Biochemist: The target is hypoxanthine-guanine phosphoribosyltransferase, a purine salvage enzyme from Streptomyces. Its sequence is MKTDGKLGDVLFTSAQIRSRVQELGAHITRDYAGKELTLIGVLKGGAMFAADLARAVRLPVSLEWIRLSTYADGAVAGEVRRKGVDLDADLCGRHVLLVEDLIDSGLTLAWLRDHLAAFGPASVESCVLMRMHKEDRIENRPVPRYVGFEVPSATWVAGYGIDYADRHRNLPDIHEYQLPAIAA

The starting design is a 66-residue minibinder: MSFELALLNRQELHNKILEAVENGMTEEEAEEILKELARRTSDGSEVMKEIYEQLKKVYEELKAKQ

The two are predicted to dock like this:
């Protein structure tokens, strides 16, 4: 018999999240003063964070979205394709800040940085809401310029845009989440 | 195929594994997923090691029933 996962205790309240987003916004405002800034929110999990962050940054910003999709047709088809993003000259010369909900290995952000470089931005950096801290060995990994919260690697989460199986995204708080068992 | 899995965050990967087991995971799917879990485990993740061992056990049980 298969069971659904279980929503656990609140890890970060909506008030804690709001406060942290304001801090990040202030840092970004300072760091990007005088620069043409584009925020790219990574759908779907990053949508609520990116929307709130955009409103906390006190600079003119462009707000763009990217939805990663992949398809399996051999090694060549392992490339990730972007949907719903117009990346023509709009990024040329602009400073790009990728906005993501959680990161653990950083491979997605590394891939995005590499692919966006072809569009001629002045810089590409990232802001993540949560970093899932690895125990000991974190080397040769992309390092986000901004991190909202550090979370132990054994912690699973849901809420504030973050889902398990597309559920719980609309919760105002971030909760611990108990995974369903992998069982035959 | 490996690229597709490598870009999933850990919660997306876990859910994909759960769905694969539910829907009658093929040998190819199992090998691909186990390879990605092994890659993440070699990076030092005890969480991925636990998931790898769970899936390996389930897959061996499913194969034994064929």
């Amino acid at each position: 018999m298969k069971t659904d996962g279980k929503l656990g205790d609140v890890l970060f309240t909506s008030a804690q999240i709001r406060s942290r987003v304001q801090e990040l916004g202030a840092h970004i405002t300072r760091d990007y003063a005088g620069k043409e800034l584009t925020l790219i929110g990574v759908l779907k999990g990053g949508a609520m964070f990116a929307a709130d962050l955009a409103r906390a940054v006190r600079l003119p910003v462009s707000l763009e979205w990217i939805r990663l999709s992949t398809y399996a047709d051999g090694a060549v088809a392992g490339e990730v394709r972007r949907k719903g993003v117009d990346l023509d000259a709009d990024l040329c010369g602009r400073h790009v800040l990728l906005v993501e909900d959680l990161i653990d290995s950083g491979l997605t952000l590394a891939w995005l940085r590499d692919h966006l470089a072809a569009f001629g931005p002045a810089s590409v950096e990232s802001c993540v809401l949560m970093r899932m801290h690895k125990e000991d060995r974190i080397e040769n990994r992309p390092v986000p310029r901004y991190v909202g919260f550090e979370v132990p690697s054994a912690t699973w989460v849901a809420g504030y845009g973050i889902d398990y199986a597309d559920r719980h995204r609309n919760l105002p708080d971030i909760h611990e989440y108990q995974l369903p068992a992998i069982a035959a | 195929m490996s690229f597709e899995l490598a870009l999933l965050n850990r919660q997306e990967l876990h859910n994909k594994i759960l769905e694969a087991v539910e829907n009658g995971m093929t040998e190819e799917e199992a090998e691909e997923i186990l390879k990605e879990l092994a890659r993440r485990t070699s990076d030092g993740s005890e969480v991925m090691k636990e998931i790898y061992e769970q899936l390996k056990k389930v897959y061996e049980e499913l194969k034994a029933k064929q």

Where does it sit?

Structural biologist: Its first and third helices cover a largely hydrophobic patch formed by the target's Trp156, Tyr164 and C-terminal tail, Leu179 to Ala184. The structures and binding effects are computed, not measured, and may be mistaken.

Biochemist: What does Glu46→Arg/Leu62→Val do in helix 3?

Structural biologist: It leaves predicted binding about level, so the starting sequence remains the working design. Glu46 has no steady partner, and arginine only brushes target Asp136. Valine gives up Leu62's faint touch on target Ala184.

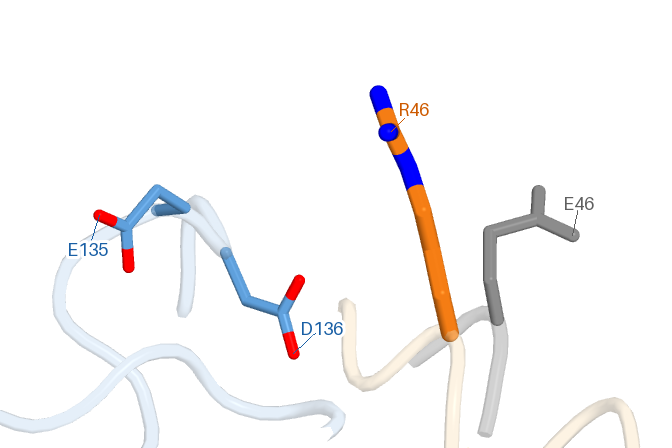
Glu46→Arg near target Glu135 and Asp136, with the old side chain gray, the new one orange and target residues blue. Throughout, dashed lines are the polar contacts of just the one model drawn; the text goes by what most predictions agree on, which may be fewer bonds.

Biochemist: And Glu4→Asp/Ile17→Arg?

Structural biologist: That is a far poorer predicted binder, with no reliable placement on the target. Glu4, in the opening loop, originally rests on target Thr70, and Ile17, in helix 1, on target Ile182. A charge may suit that hydrophobic tail badly, though neither substitution is isolated.

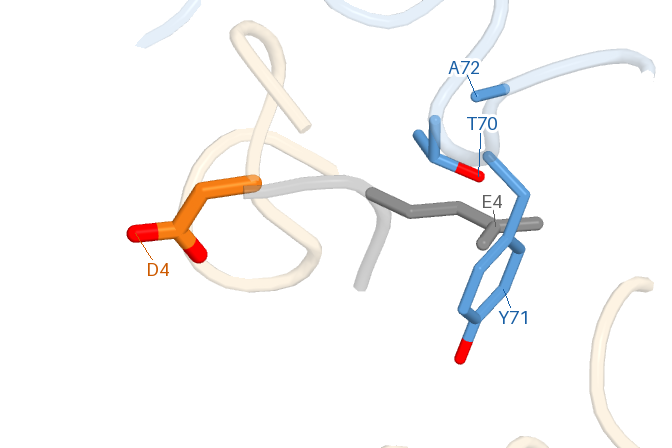
Glu4→Asp beside target Thr70, Tyr71 and Ala72.

Biochemist: How about Phe3→Glu/Asp43→Ala?

Structural biologist: By the score it is roughly equal, and it is not kept. Glu3 forms a salt bridge with target Arg82, where phenylalanine has no steady contact. In helix 2, position 43 trades its bridge to target Arg141 for packing against Leu107, so gains and losses may cancel.

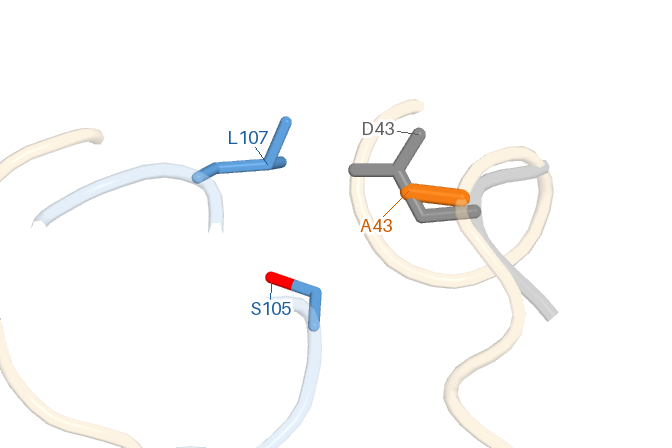
Asp43→Ala near target Ser105 and Leu107, with the old binder laid onto the new pose.

Biochemist: What comes of Met1→Leu/Phe3→Ser/His14→Phe/Glu46→Arg?

Structural biologist: This variant is inferior by the score. In helix 1, Phe14 keeps histidine's packing partners and adds target Trp156, but cannot hydrogen-bond to Tyr164, a plausible cost. Leu1 also loses methionine's contact with target Ala72, Ser3 stays unengaged, and Arg46 pairs with target Glu135.

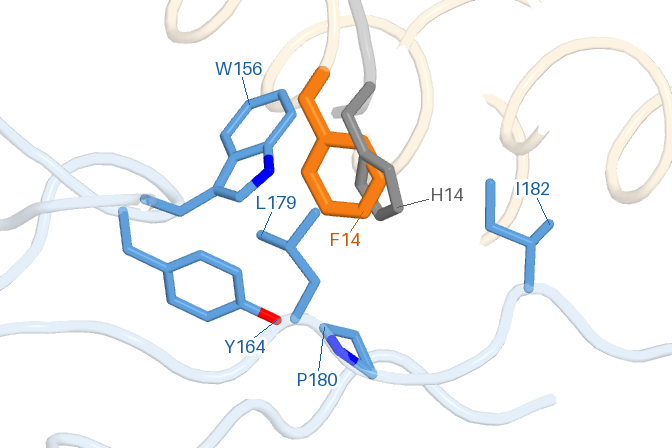
His14→Phe among target Trp156, Tyr164, Leu179, Pro180 and Ile182.

Biochemist: What about Glu4→Ser/Arg39→Tyr/Gln54→Val?

Structural biologist: It is far inferior by the score, and its position becomes uncertain. Beforehand, Glu4 meets target Thr70, while Arg39 in helix 2 and Gln54 in helix 3 only graze target Leu107 and Ile182. Such light contacts do not explain so large a drop.

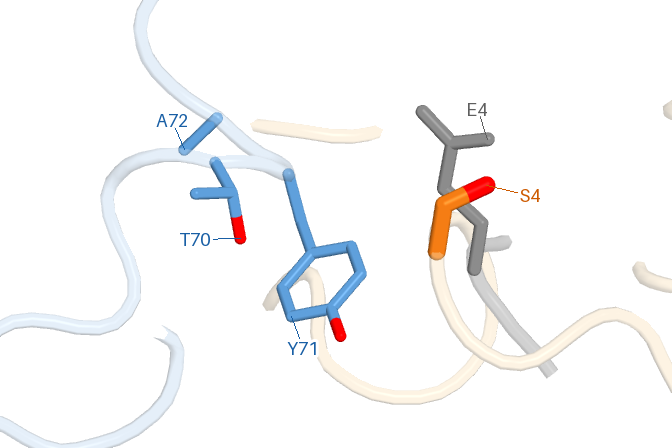
Glu4→Ser beside target Thr70, Tyr71 and Ala72.

Biochemist: How does Leu7→His/His14→Val fare?

Structural biologist: It gives a poorer predicted binder. His7 preserves the opening loop's contacts with target Thr108 and Trp111. The shorter Val14 meets target Trp156 and Leu179 but loses Tyr164, Pro180 and Ile182, suggesting that histidine's reach and hydrogen bond are useful.

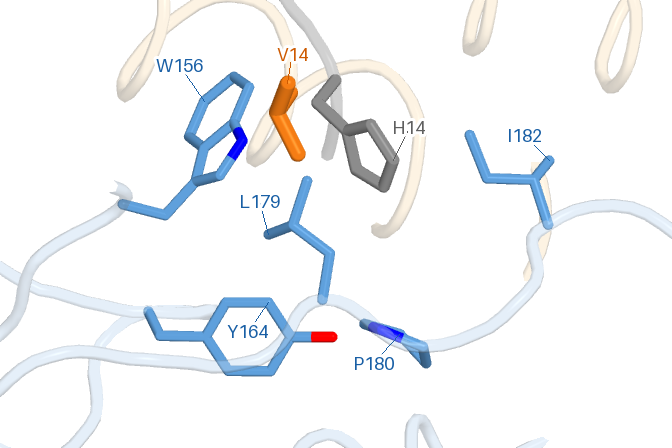
His14→Val with target Trp156, Tyr164 and Leu179.

Biochemist: And Glu4→Asp/Gln11→Asn?

Structural biologist: This is a better predicted binder and becomes the working design. In helix 1, Asn11 keeps glutamine's hydrogen bonds to the target backbone at Val157 and Asp163, while lying against Tyr164 instead of Trp156. Asp4 loses target Thr70, so the shorter amide seems the likelier contributor, though it is not tested alone.

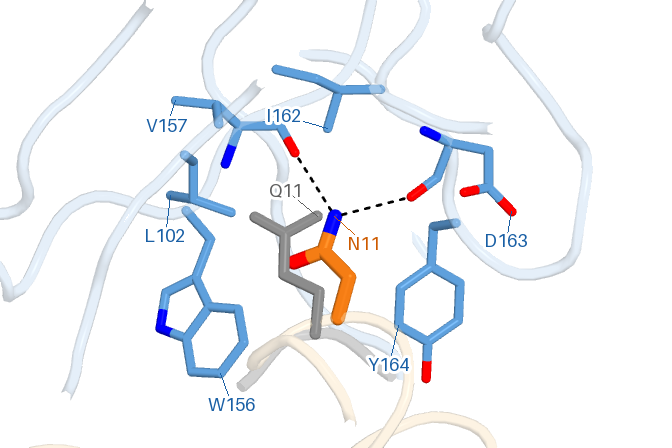
Gln11→Asn among target Trp156, Val157, Asp163 and Tyr164.

Biochemist: What happens with Ala6→Arg/Leu18→Phe/Val21→Trp/Gly44→Phe?

Structural biologist: The result is inferior by the score. In helix 1, Phe18 trades target Tyr164 for Ala181, and Trp21 engages the tail more fully than valine. Arg6 and Phe44 make only glancing contacts. The binder shifts, and its Val47 and Ile51 leave target Trp156, so extra bulk may cost central packing.

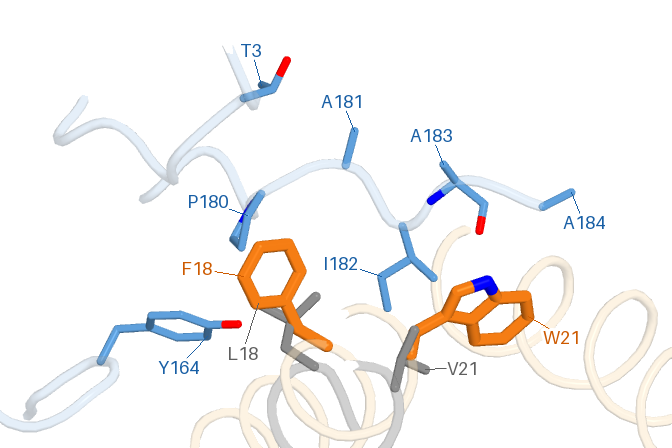
Leu18→Phe/Val21→Trp along target Tyr164 and Pro180 to Ala184.

Biochemist: What of Asn11→Gln/Glu50→Ala/Val58→Ala?

Structural biologist: A poorer predicted binder results. Gln11 retains the backbone hydrogen bonds but leaves target Tyr164. In helix 3, Ala58 reaches only target Ala183, where valine spans Ile182 to Ala184, and position 50 has no steady partner either way. The binder's Arg10 also loses a salt bridge to target Asp104, so several causes are possible.

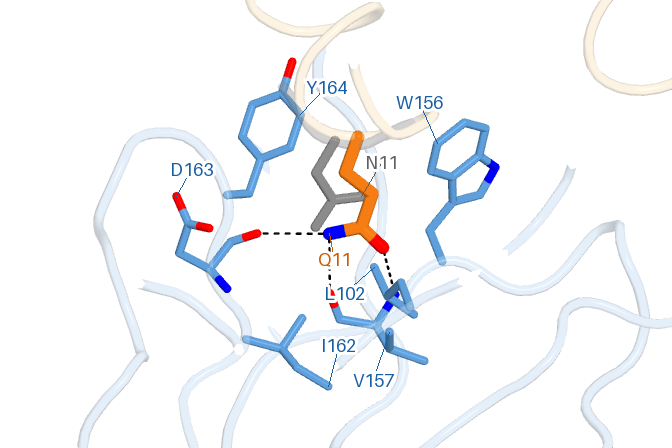
Asn11→Gln near target Trp156, Val157, Asp163 and Tyr164.

Biochemist: How about Asn15→Ala/Val47→Ala/Ile51→Val?

Structural biologist: It is superior by the score, and all three carry forward. Ala15, in helix 1, still lies against target Tyr164. In helix 3, Ala47 and Val51 keep target Trp156, while Glu46 and Gln54 gain hydrogen bonds to target Ser153 and Ile182. Smaller side chains may let that helix settle closer.

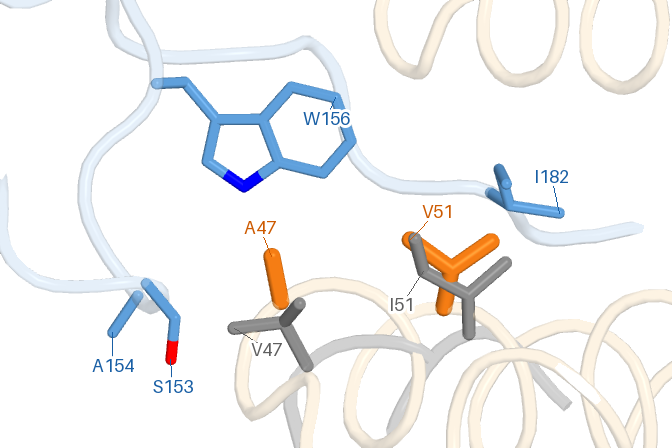
Val47→Ala/Ile51→Val beside target Ala154 and Trp156.

Biochemist: And Arg10→Phe/Arg39→Trp/Ala47→Leu/Gln54→Tyr?

Structural biologist: That makes a much poorer predicted binder, lacking a dependable bound arrangement. In helix 1, Arg10 pairs with target Asp104, packs against Met132 and Trp156, and hydrogen-bonds to nearby backbone. A rigid ring may fit badly there, or Leu47 may crowd target Trp156. The other new rings, replacing side chains near target Arg141 and Ile182, could also contribute.

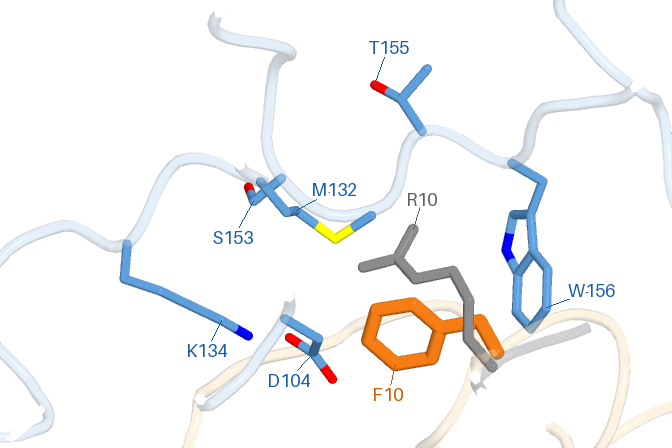
Arg10→Phe among target Asp104, Met132 and Trp156.

Biochemist: What does Asn11→Gln/Ala15→Asn/Thr41→Val/Val58→Ala give?

Structural biologist: By the score it is far inferior. Gln11 keeps the backbone hydrogen bonds, Asn15 still meets target Tyr164, Ala58 still reaches the tail, and position 41 in helix 2 stays unengaged. The binder's Glu46 loses target Ser153 and Ala154, but the contacts hardly account for a fall this large.

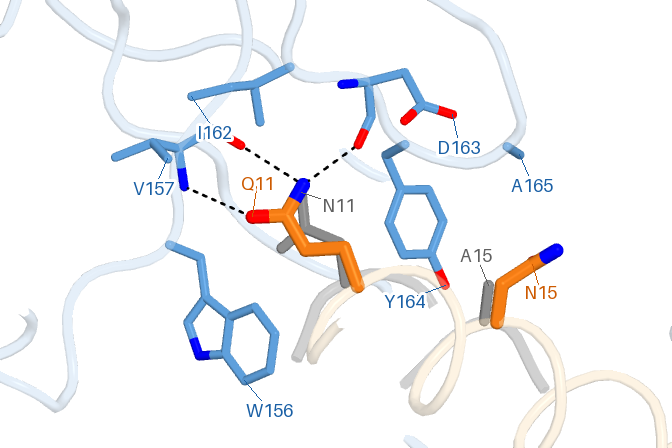
Asn11→Gln/Ala15→Asn near target Val157, Asp163 and Tyr164.

Biochemist: How does Asn11→Glu/Asp43→Ala/Glu46→Arg compare?

Structural biologist: It is a comparable predicted binder, so the working design stands. Glu11 packs against target Trp156 and Tyr164, but its carboxylate cannot donate asparagine's hydrogen bonds. Ala43 again leaves target Arg141 for Leu107, and Arg46 swaps a hydrogen bond to target Ser153 for a salt bridge to Glu135. The new contacts may offset the losses.

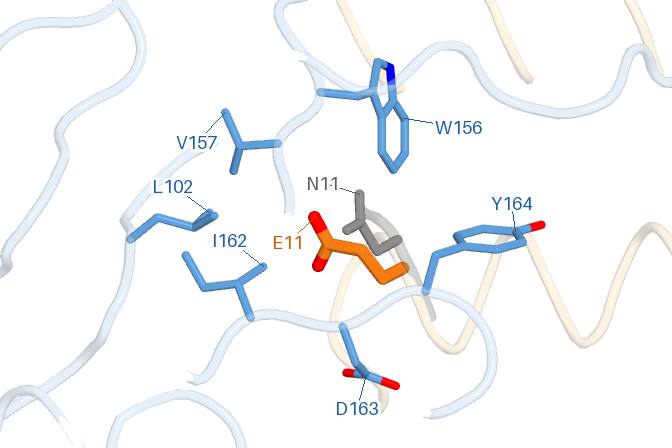
Asn11→Glu with target Trp156, Val157, Asp163 and Tyr164.

Biochemist: And Ala6→Glu/Leu7→Phe/Glu22→Gln?

Structural biologist: The score hardly moves, and none is kept. Phe7 turns leucine's light contacts into packing against target Leu68 and Trp111. Position 6 still skims target Thr108, and position 22 in helix 1 moves from target Lys2 to Met1. These changes at the rim bring no evident net benefit.

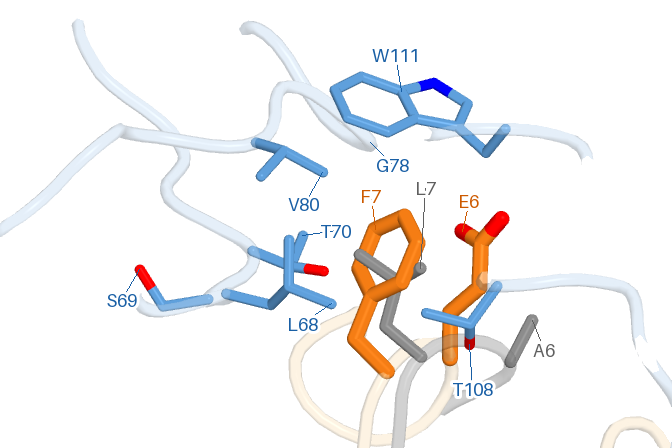
Leu7→Phe/Ala6→Glu near target Leu68, Thr108 and Trp111.

Biochemist: What about Asp4→Ser/Gly44→Leu/Glu46→Gln/Glu61→Asp?

Structural biologist: This variant is a far poorer predicted binder. Ser4 loses aspartate's packing against target Ala72, Gln46 loses the backbone hydrogen bond to target Ser153, and position 61 remains marginal. Leu44 gains a backbone hydrogen bond to target Lys134. Replacing glycine might strain the loop between helices 2 and 3, but the contacts leave the cause unclear.

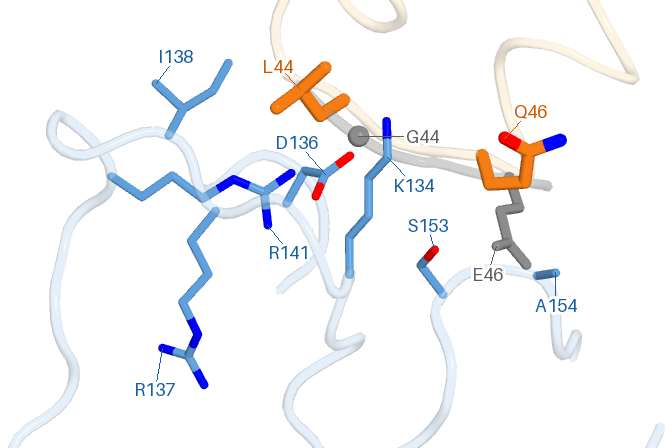
Gly44→Leu/Glu46→Gln beside target Lys134, Ser153 and Ala154.

Biochemist: What follows from Phe3→Val/Asp43→Arg/Leu55→Ala/Val58→Ile?

Structural biologist: It comes out inferior by the score. Arg43 reaches target Leu107 and Asn140 but loses the bridge to Arg141, whose like charge may be unfavorable. Val3 loses phenylalanine's packing against target Trp111, Ala55 gives up a faint tail contact, and Ile58 trades target Ala184 for Ile182.

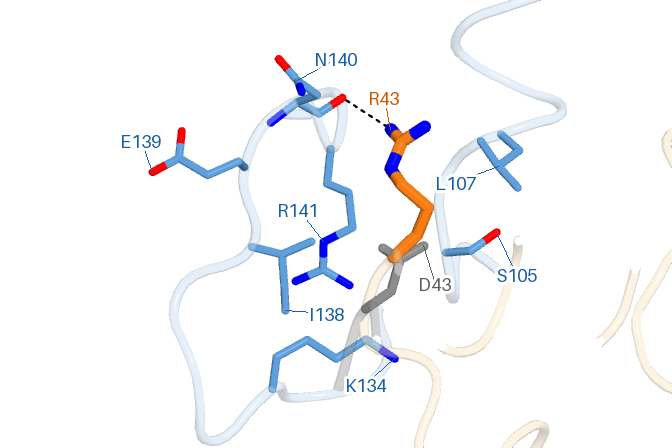
Asp43→Arg near target Leu107, Asn140 and Arg141.

Biochemist: And Leu8→Met/Arg10→Met/Leu18→Val/Asp43→Ala?

Structural biologist: It is a better predicted binder and becomes the working design. Met10 gives up arginine's polar bonds yet packs against target Asp104, Met132 and Trp156, suggesting that a flexible nonpolar chain suffices. Ala43 exchanges target Arg141 for Leu107, and neighboring Gly44 and Ser45 gain hydrogen bonds to target Lys134 and Asp104. Val18 loosens its contact with the tail, and loop position 8 remains unengaged. No single substitution can take the credit.

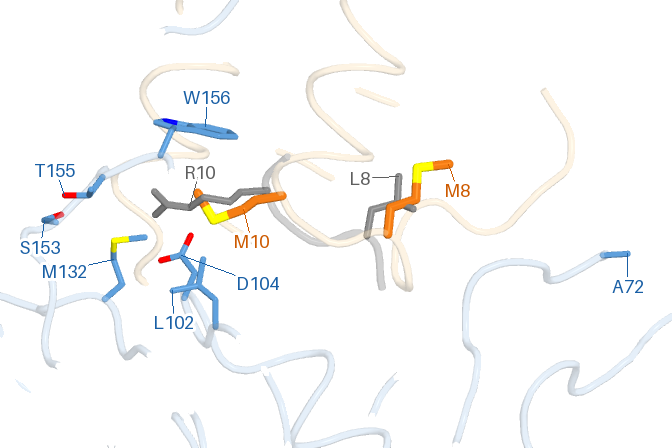
Arg10→Met/Leu8→Met with target Asp104, Met132 and Trp156.

Biochemist: Which design is best overall?

Structural biologist: That one, a far better predicted binder than the start, with a confidently modelled interface. It carries Glu4→Asp/Leu8→Met/Arg10→Met/Gln11→Asn/Asn15→Ala/Leu18→Val/Asp43→Ala/Val47→Ala/Ile51→Val, and its sequence is MSFDLALMNMNELHAKIVEAVENGMTEEEAEEILKELARRTSAGSEAMKEVYEQLKKVYEELKAKQ

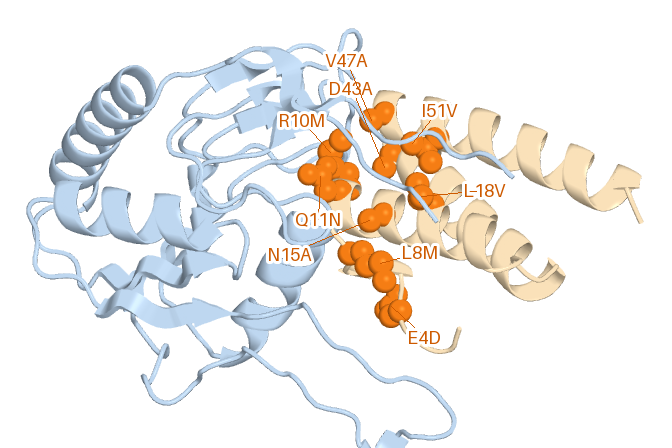
The final complex, with the target pale blue, the binder pale orange and side chains that differ from the start as orange spheres.

Biochemist: So what does this target want from a binder?

Structural biologist: The predictions favor a close fit around target Trp156 and Tyr164. On binder helix 1, that means flexible methionine at 10, a short amide at 11 to bond with the target backbone, histidine at 14 for packing plus a hydrogen bond, and alanine at 15. On helix 3, small Ala47 and Val51 join Met48 against target Trp156. The binder's hydrophobic Ile17, Val21, Val58 and Leu62 line the target's tail, while Ala43 meets target Leu107.

They disfavor variants that add bulk across this face, replace the binder's His14 or Gly44, shrink Val58, or put arginine at 17 or 43. Since every substitution comes with others, these preferences remain inferences.